User: I'd like to learn what makes a binder better against this target, the AraC family regulator of the 4-hydroxyphenylacetate 3-monooxygenase operon from Paraglaciecola polaris. The stretch shown may be one domain of it.
Target sequence: MKKNETFEQFRQLIEHHYIEHWSVSDYASQIGMTESKLYALCKKMTDQTPSKIIQQRLLIEAKRNLVYTIKPINVIAYELGFQDPAYFSRFFNQQTGISARDFRRRHQV
Starting antibody Fv, heavy and light variable domains: VH: QVQLQQSGAELVRPGTSVKISCKASGYTLTRRLLGWVKQRPGHGLEWIGDISTSLDLTNYNEKFKGKATLTADTSSSTAYMQLSSLTSEDSAVYFCATWNRDTEYWGQGTTLTVSS VL: DIQMTQSSSSFSVSLGDRTTITCKASEDIYNELAWFQQKPGNAPRLLISGASTLQTGVPSRFSGSGSGKDYTLSITSLQTEDVATYYCQQKWDSPLTFGGGTKLEIK

A model of the two together, with the target as the first chain:
């Protein structure tokens, strides 16, 4: 019960701060625990690291923008808190294996 | 005010390694991409790579893979670049930099001289 | 990799004149272009971001324009403190790349 409540606090913080690119350290501090404890909690609850959970939230939002909007890719990058489109493109490719442009072309409705 | 303070000049022998530091103040290193740039006389500016601790990502220019290793210590707000297997071609000024859409901050540069 | 070409390696220009520095990308970079000024012994200084956005504290005699592959930095009424090397950089795609630089000198 307490672990579920604490994990939900972490997820809610991600919803509010994922475009600010908070680190694992930032989230742990806000919850009042160490990075090691947050890591253990995330592994226990989801079998994933805190970093991976944070990255997935950002990736899901990137995919939504690519599929359901016509925003230019550099606009999407800046709205998701990336300092430049090259950084966004590297992130997206590393997460999905394809470019943001190719993902849009394959999936846009 | 964001400031990036780099470690001092280095004079080293070929075949050794060196670690250059870049300490950030006045801003949160953990929430910004920090990049490294090489400048040799007559060769302009070359991007080496960058590191994001918030996304746990490190990215390298292919030309510098195996040469450069980027790390960061968030508790001390310090980024590091290690250069290995040094040759005279590594003699250069090295800068760290951080940026966003409308601002960019650069360290003062670290001169590396590789001499036998 | 996106190659950035600055066609002139150096200019000599009279004080008070206008000059332009060009930068050509090997492919479209969608205005994700920065202009930097660098004086000997110093780090580069950002002048222009997004091809045309003037940075705070940069004199209004500097301006940037262009689109697609072709970009221009313009300096009107050249001053002595404008003696420097100027670099363009694209931030559209990895690896980030710089132009070769254009050294500006006053006659």
Where does the antibody sit?

Model: On a patch built from helices and the loops between them. The heavy chain (H:) covers the target's His21 to Asp26, Gln55, Leu58 and the Gln83 to Gln94 stretch. The light chain (L:) covers Asn74, Tyr78 and Asp84 to Ala86. Numbers run sequentially along each chain. Everything here, structures and verdicts alike, is a structure prediction model's opinion of the interface, not a lab measurement.

User: Take H:R101A, in CDR-H3. Does this candidate hold on to the target more tightly?

Model: Seemingly not; its predicted grip loosens greatly, so the template stays as it was. H:Arg101 lies against the target's Tyr78. With alanine, the model finds no placement it trusts. Presumably the short side chain leaves too little to cover that ring.

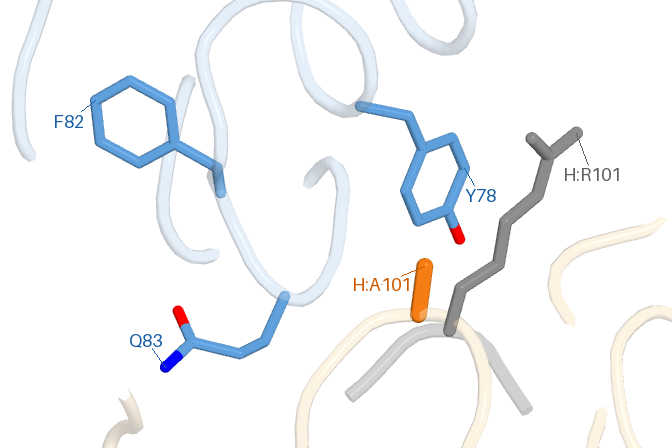
Close-up of H:R101A near the target's Tyr78, Phe82 and Gln83 (blue), with the old side chain in gray and the new one in orange, laid onto the earlier pose. Only one of the repeated predictions is pictured each time, with dashes for its possible hydrogen bonds; a bond that most other predictions lack is treated as absent in the text.

User: Next, H:L57Q/H:W99I, one edit in CDR-H2 and one in CDR-H3. Is it correct to say that this candidate outperforms the template?

Model: Incorrect; it is predicted to do far worse, and the template is kept. H:Leu57 rests on Phe91 and Gln94, while H:Trp99 covers Gln83 and hydrogen-bonds to Asp84. Neither replacement gets a reliable placement. Isoleucine cannot make a side-chain hydrogen bond to Asp84, which may contribute, but the two edits came together and the blame can't be divided.

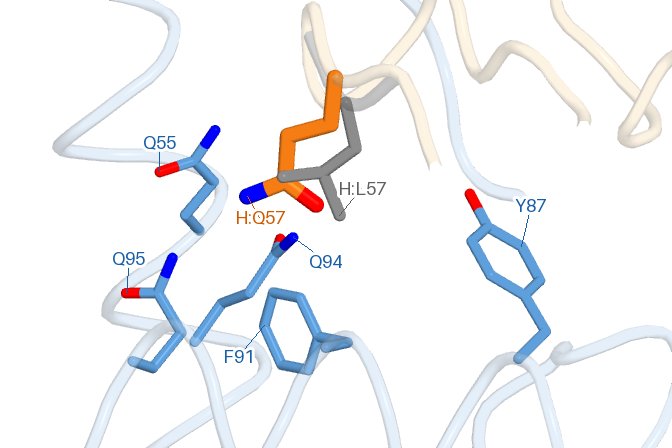
Close-up of H:L57Q, laid onto the earlier pose, with the target's Gln55, Tyr87, Phe91, Gln94 and Gln95.

User: What does H:L33I, in CDR-H1, do to binding?

Model: Nothing notable; predicted binding holds steady, and the template stays. H:Leu33 sits on the target's Tyr87. Isoleucine keeps that contact and adds Gln83, but elsewhere the hydrogen bond from H:Ser52 to Tyr87 disappears. The two side chains are equally greasy and alike in size, which probably explains the small effect.

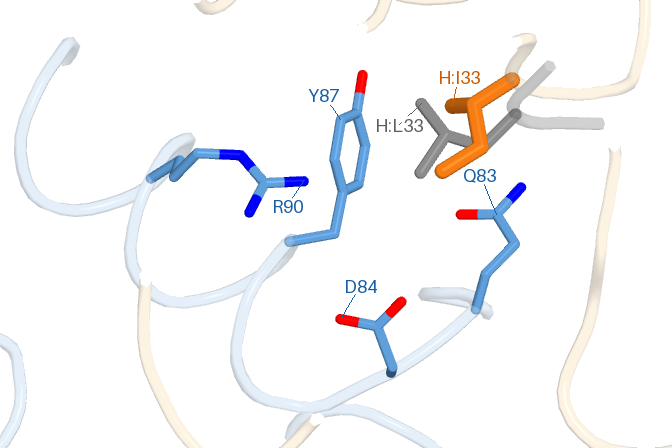
Close-up of H:L33I with the target's Gln83, Asp84, Tyr87 and Arg90.

User: How would H:T30I/H:R32S, both in CDR-H1, change the interaction?

Model: It would strengthen it, according to the prediction, and this candidate becomes the new template. H:Thr30 only grazes His21, Ser23 and Asp26, whereas isoleucine settles against Ser23. Position 32 merely brushes Gln83 before and after. The firmer contact at 30 may help, but the edits were not separated, so neither earns the credit alone.

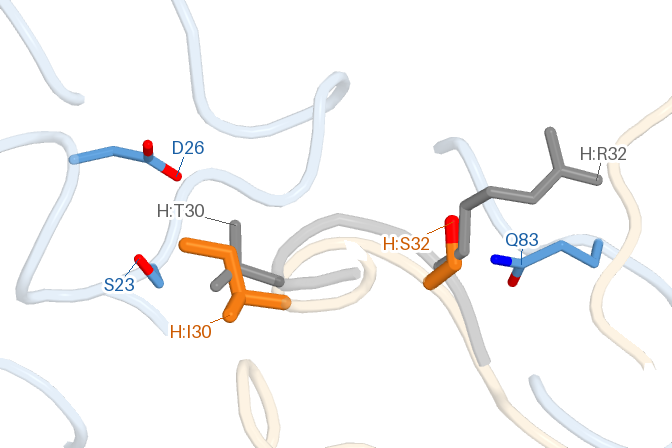
Close-up of H:T30I/H:R32S with the target's Ser23, Asp26 and Gln83.

User: Is L:E32Q, in CDR-L1, likely to be harmful to binding?

Model: Yes, likely very harmful, so the template is unchanged. L:Glu32 hydrogen-bonds to the target's Asn74 and Tyr78 and also touches Pro85. Glutamine is nearly the same size but uncharged, and the model no longer places it with confidence. That suggests the negative charge matters here, not just the shape.

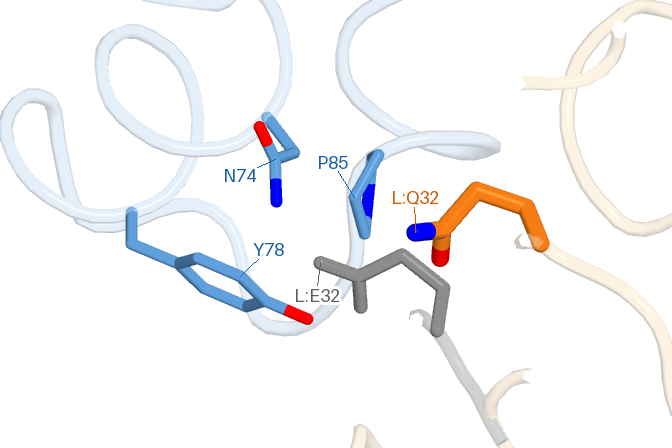
Close-up of L:E32Q with the target's Asn74, Tyr78 and Pro85.

User: Then H:S52D, in CDR-H2. Does this candidate hold on more tightly?

Model: Seemingly yes; the predicted grip is better, and the edit is carried forward. The contacts don't explain why. Aspartate keeps serine's hydrogen bond to Tyr87 and still lies against that ring, while nearby H:Leu55 and H:Leu57 actually give up contacts with Tyr87, and H:Leu55 also leaves Phe82.

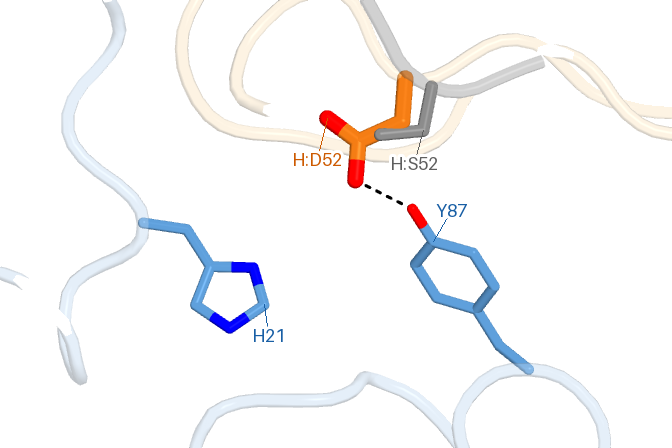
Close-up of H:S52D with the target's His21 and Tyr87.

User: L:S94R is in CDR-L3. Is it correct to say it outperforms the template?

Model: Incorrect; it is predicted to fall far behind, and the template remains. L:Ser94 lies against the target's Arg90. The new arginine has no dependable placement, plausibly because it brings a second positive charge, and much more bulk, to the same spot.

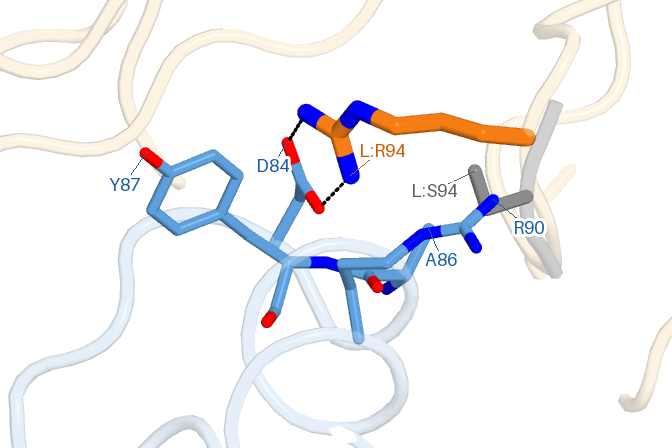
Close-up of L:S94R with the target's Asp84, Ala86, Tyr87 and Arg90.

User: What does H:L55T, in CDR-H2, do to binding?

Model: It weakens predicted binding severely, so the template stays put. H:Leu55 nestles among Gln55, Leu58 and Phe91, and its backbone hydrogen-bonds to Gln55. Threonine keeps no lasting contact with the target. Nearby, H:Ser54 also loses its hydrogen bond to the backbone of His21. Threonine is smaller and less greasy, a likely poor match for Leu58 and Phe91.

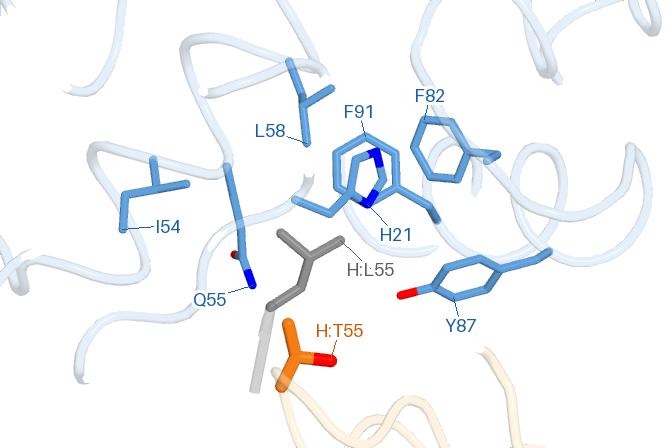
Close-up of H:L55T with the target's His21, Ile54, Gln55, Leu58, Phe82, Tyr87 and Phe91.

User: And H:L55N at the same position: how would it change the interaction?

Model: It would weaken it, again by a wide margin in the prediction, and the template is retained. Asparagine is close to leucine in size but polar, and the model can't place it reliably. That points to greasiness as part of what this pocket needs.

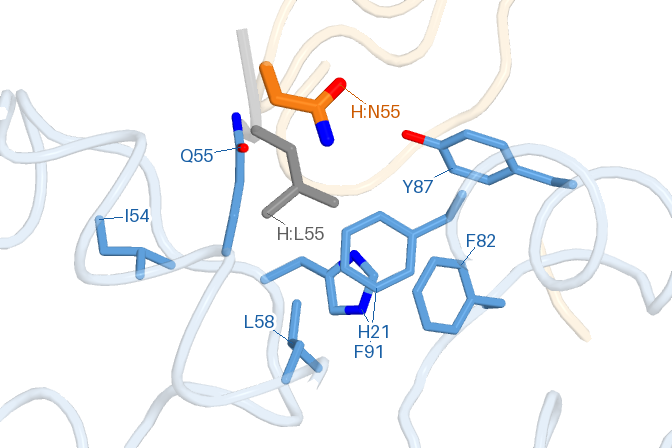
Close-up of H:L55N, laid onto the earlier pose, with the target's His21, Ile54, Gln55, Leu58, Phe82, Tyr87 and Phe91.

User: Is L:D93P, in CDR-L3, likely to be harmful?

Model: Yes, likely very harmful; the template doesn't change. L:Asp93 only skims Ala86 and Ser89, so little direct contact is at stake. Yet proline gets no trusted placement. Its rigid ring may disturb the loop, where neighboring L:Lys91 and L:Trp92 hydrogen-bond to Ala86 backbone to backbone.

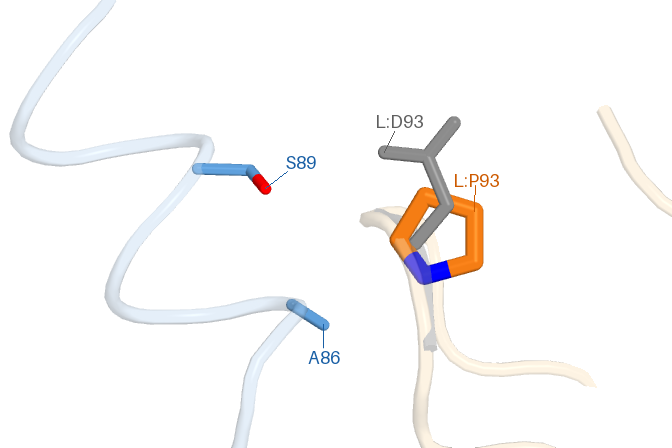
Close-up of L:D93P, laid onto the earlier pose, with the target's Ala86 and Ser89.

User: Back to position 94 with L:S94H. Does this candidate hold on more tightly?

Model: Seemingly not; its predicted grip loosens, though less drastically than with arginine there, and the template stands. Histidine touches Ala86 instead of Arg90. H:Leu55 and H:Leu57 regain contacts with Tyr87, but that doesn't rescue it. Like arginine, histidine is bulkier than serine, which may be the shared problem.

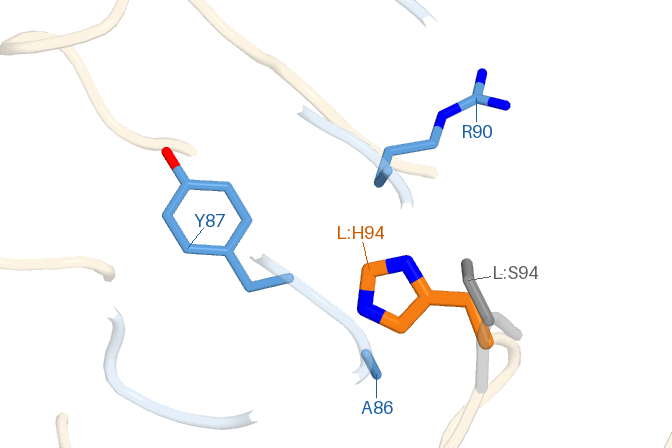
Close-up of L:S94H with the target's Ala86, Tyr87 and Arg90.

User: Now H:W99R, in CDR-H3. Is it correct to say it outperforms the template?

Model: Correct; it is predicted to do better, and it becomes the new template. H:Trp99 had lain on Gln83 and hydrogen-bonded to Asp84. Arginine gives up the Gln83 contact but forms a salt bridge with Asp84. A positive charge facing that acidic residue is a plausible reason for the gain.

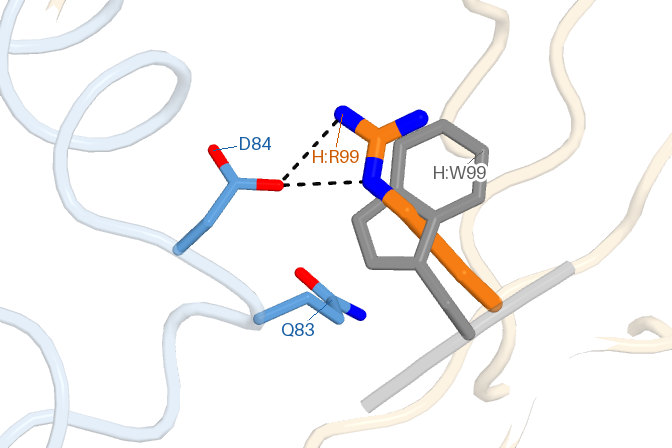
Close-up of H:W99R with the target's Gln83 and Asp84.

User: What does H:R31G/H:L55D do to binding?

Model: It weakens it badly in the prediction, and the template is kept. H:Arg31 forms a salt bridge with the target's Asp26, which glycine cannot make. H:Leu55 now lies among His21, Leu58 and Phe82, where aspartate puts a charge on greasy surroundings. Neither new residue is placed confidently, and the damage can't be assigned to one edit.

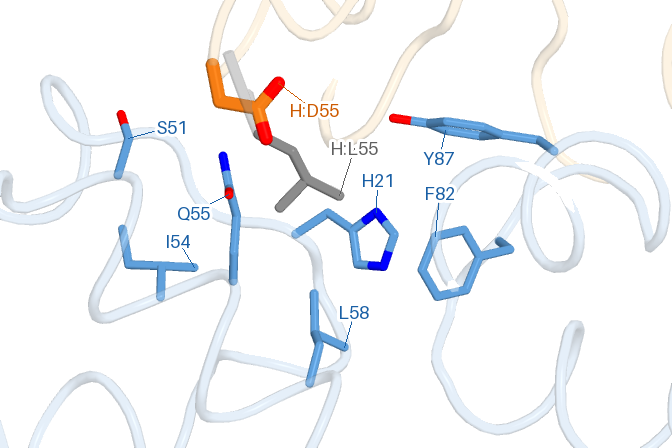
Close-up of H:L55D, laid onto the earlier pose, with the target's His21, Ser51, Ile54, Gln55, Leu58, Phe82 and Tyr87.

User: How would L:D93W change the interaction?

Model: It would weaken it greatly, by the model's estimate, so the template carries on. Tryptophan actually sits more firmly on Ser89 than aspartate did, so the local contacts don't account for the loss. Its bulk may strain the loop.

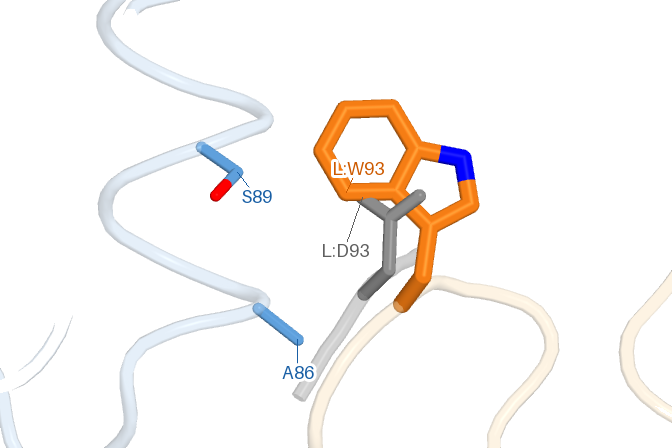
Close-up of L:D93W with the target's Ala86 and Ser89.

User: Is H:S54T, in CDR-H2, likely to be harmful?

Model: Yes, likely very harmful, and the template holds. The side chain of H:Ser54 hydrogen-bonds to the backbone of His21 and touches Ser23. Threonine still lies against His21 but loses both of those. It has a hydroxyl too, so its extra methyl group is the likelier culprit: the fit seems tight.

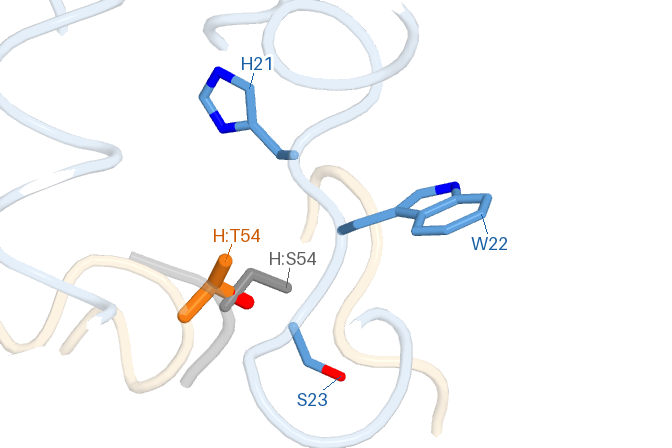
Close-up of H:S54T with the target's His21, Trp22 and Ser23.

User: What about L:P95Y, in CDR-L3? Does it hold on more tightly?

Model: Seemingly not; its predicted grip stays similar, and the template is not replaced. Neither proline nor tyrosine makes lasting contact with the target. Around Arg90 things shift: H:Asp50 gains a salt bridge with it, but H:Arg99 brings a like charge close. These may roughly cancel.

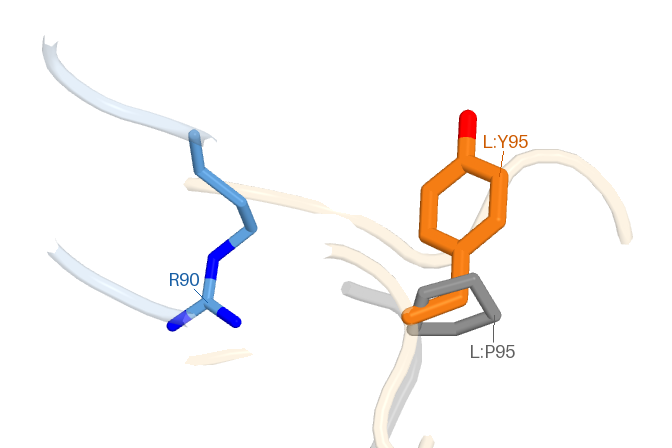
Close-up of L:P95Y with the target's Arg90.

User: And L:W92L, also in CDR-L3: does it outperform the template?

Model: No; it is predicted to underperform by a wide margin, and the template stays. L:Trp92 covers Asn74 and Pro85 and shares a backbone hydrogen bond with Ala86. Leucine only skims all three, and that bond is gone. Being smaller and not aromatic, it probably covers too little surface.

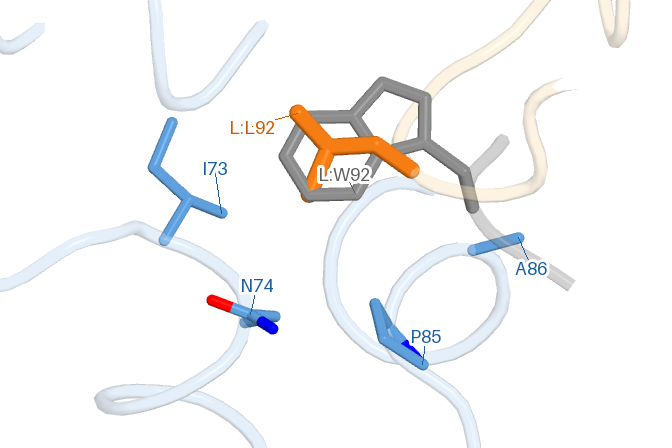
Close-up of L:W92L with the target's Ile73, Asn74, Pro85 and Ala86.

User: So which design comes out on top?

Model: The template holding H:T30I/H:R32S, H:S52D and H:W99R, predicted to bind far better than the start.
Final design: VH: QVQLQQSGAELVRPGTSVKISCKASGYTLIRSLLGWVKQRPGHGLEWIGDIDTSLDLTNYNEKFKGKATLTADTSSSTAYMQLSSLTSEDSAVYFCATRNRDTEYWGQGTTLTVSS VL: DIQMTQSSSSFSVSLGDRTTITCKASEDIYNELAWFQQKPGNAPRLLISGASTLQTGVPSRFSGSGSGKDYTLSITSLQTEDVATYYCQQKWDSPLTFGGGTKLEIK

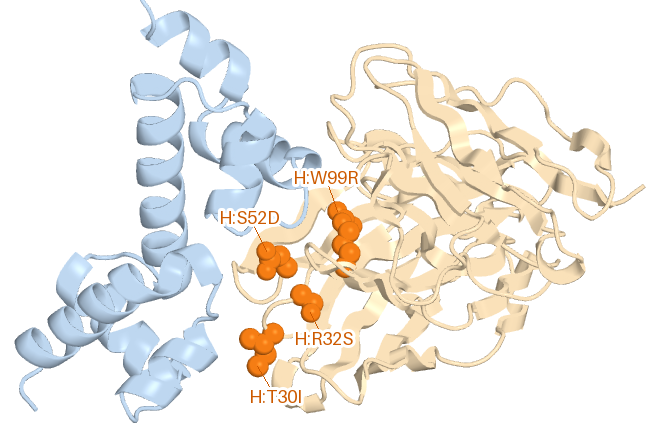
The whole final complex, target in pale blue and binder in pale orange, with the side chains that differ from the start as orange spheres.

User: What, then, does this target want from a binder?

Model: The predictions favor a greasy center with well-placed charges around it. In the heavy chain, keep leucine at 55, beside Leu58 and Phe82: threonine and asparagine both fail there, and aspartate fails alongside another edit. Position 33 accepts leucine or isoleucine against Tyr87. Position 54 wants a small serine for His21's backbone, and even threonine is too much.

For charge, favor arginine at H:99 facing Asp84, and aspartate at H:52 by Tyr87, though the reason for that gain is unclear. Keep H:Arg101 on Tyr78 rather than trimming it to alanine. H:Arg31 pairs with Asp26, but its loss was only seen together with another edit. Isoleucine at H:30 with serine at H:32 helps as a pair.

In the light chain, keep the negative charge of L:Glu32 near Asn74 and Tyr78, and the broad aromatic L:Trp92 over Asn74 and Pro85. Avoid arginine or histidine at L:94, where small serine does better beside Arg90, and avoid proline or tryptophan at L:93. That last position shows that a residue with little contact of its own can still matter.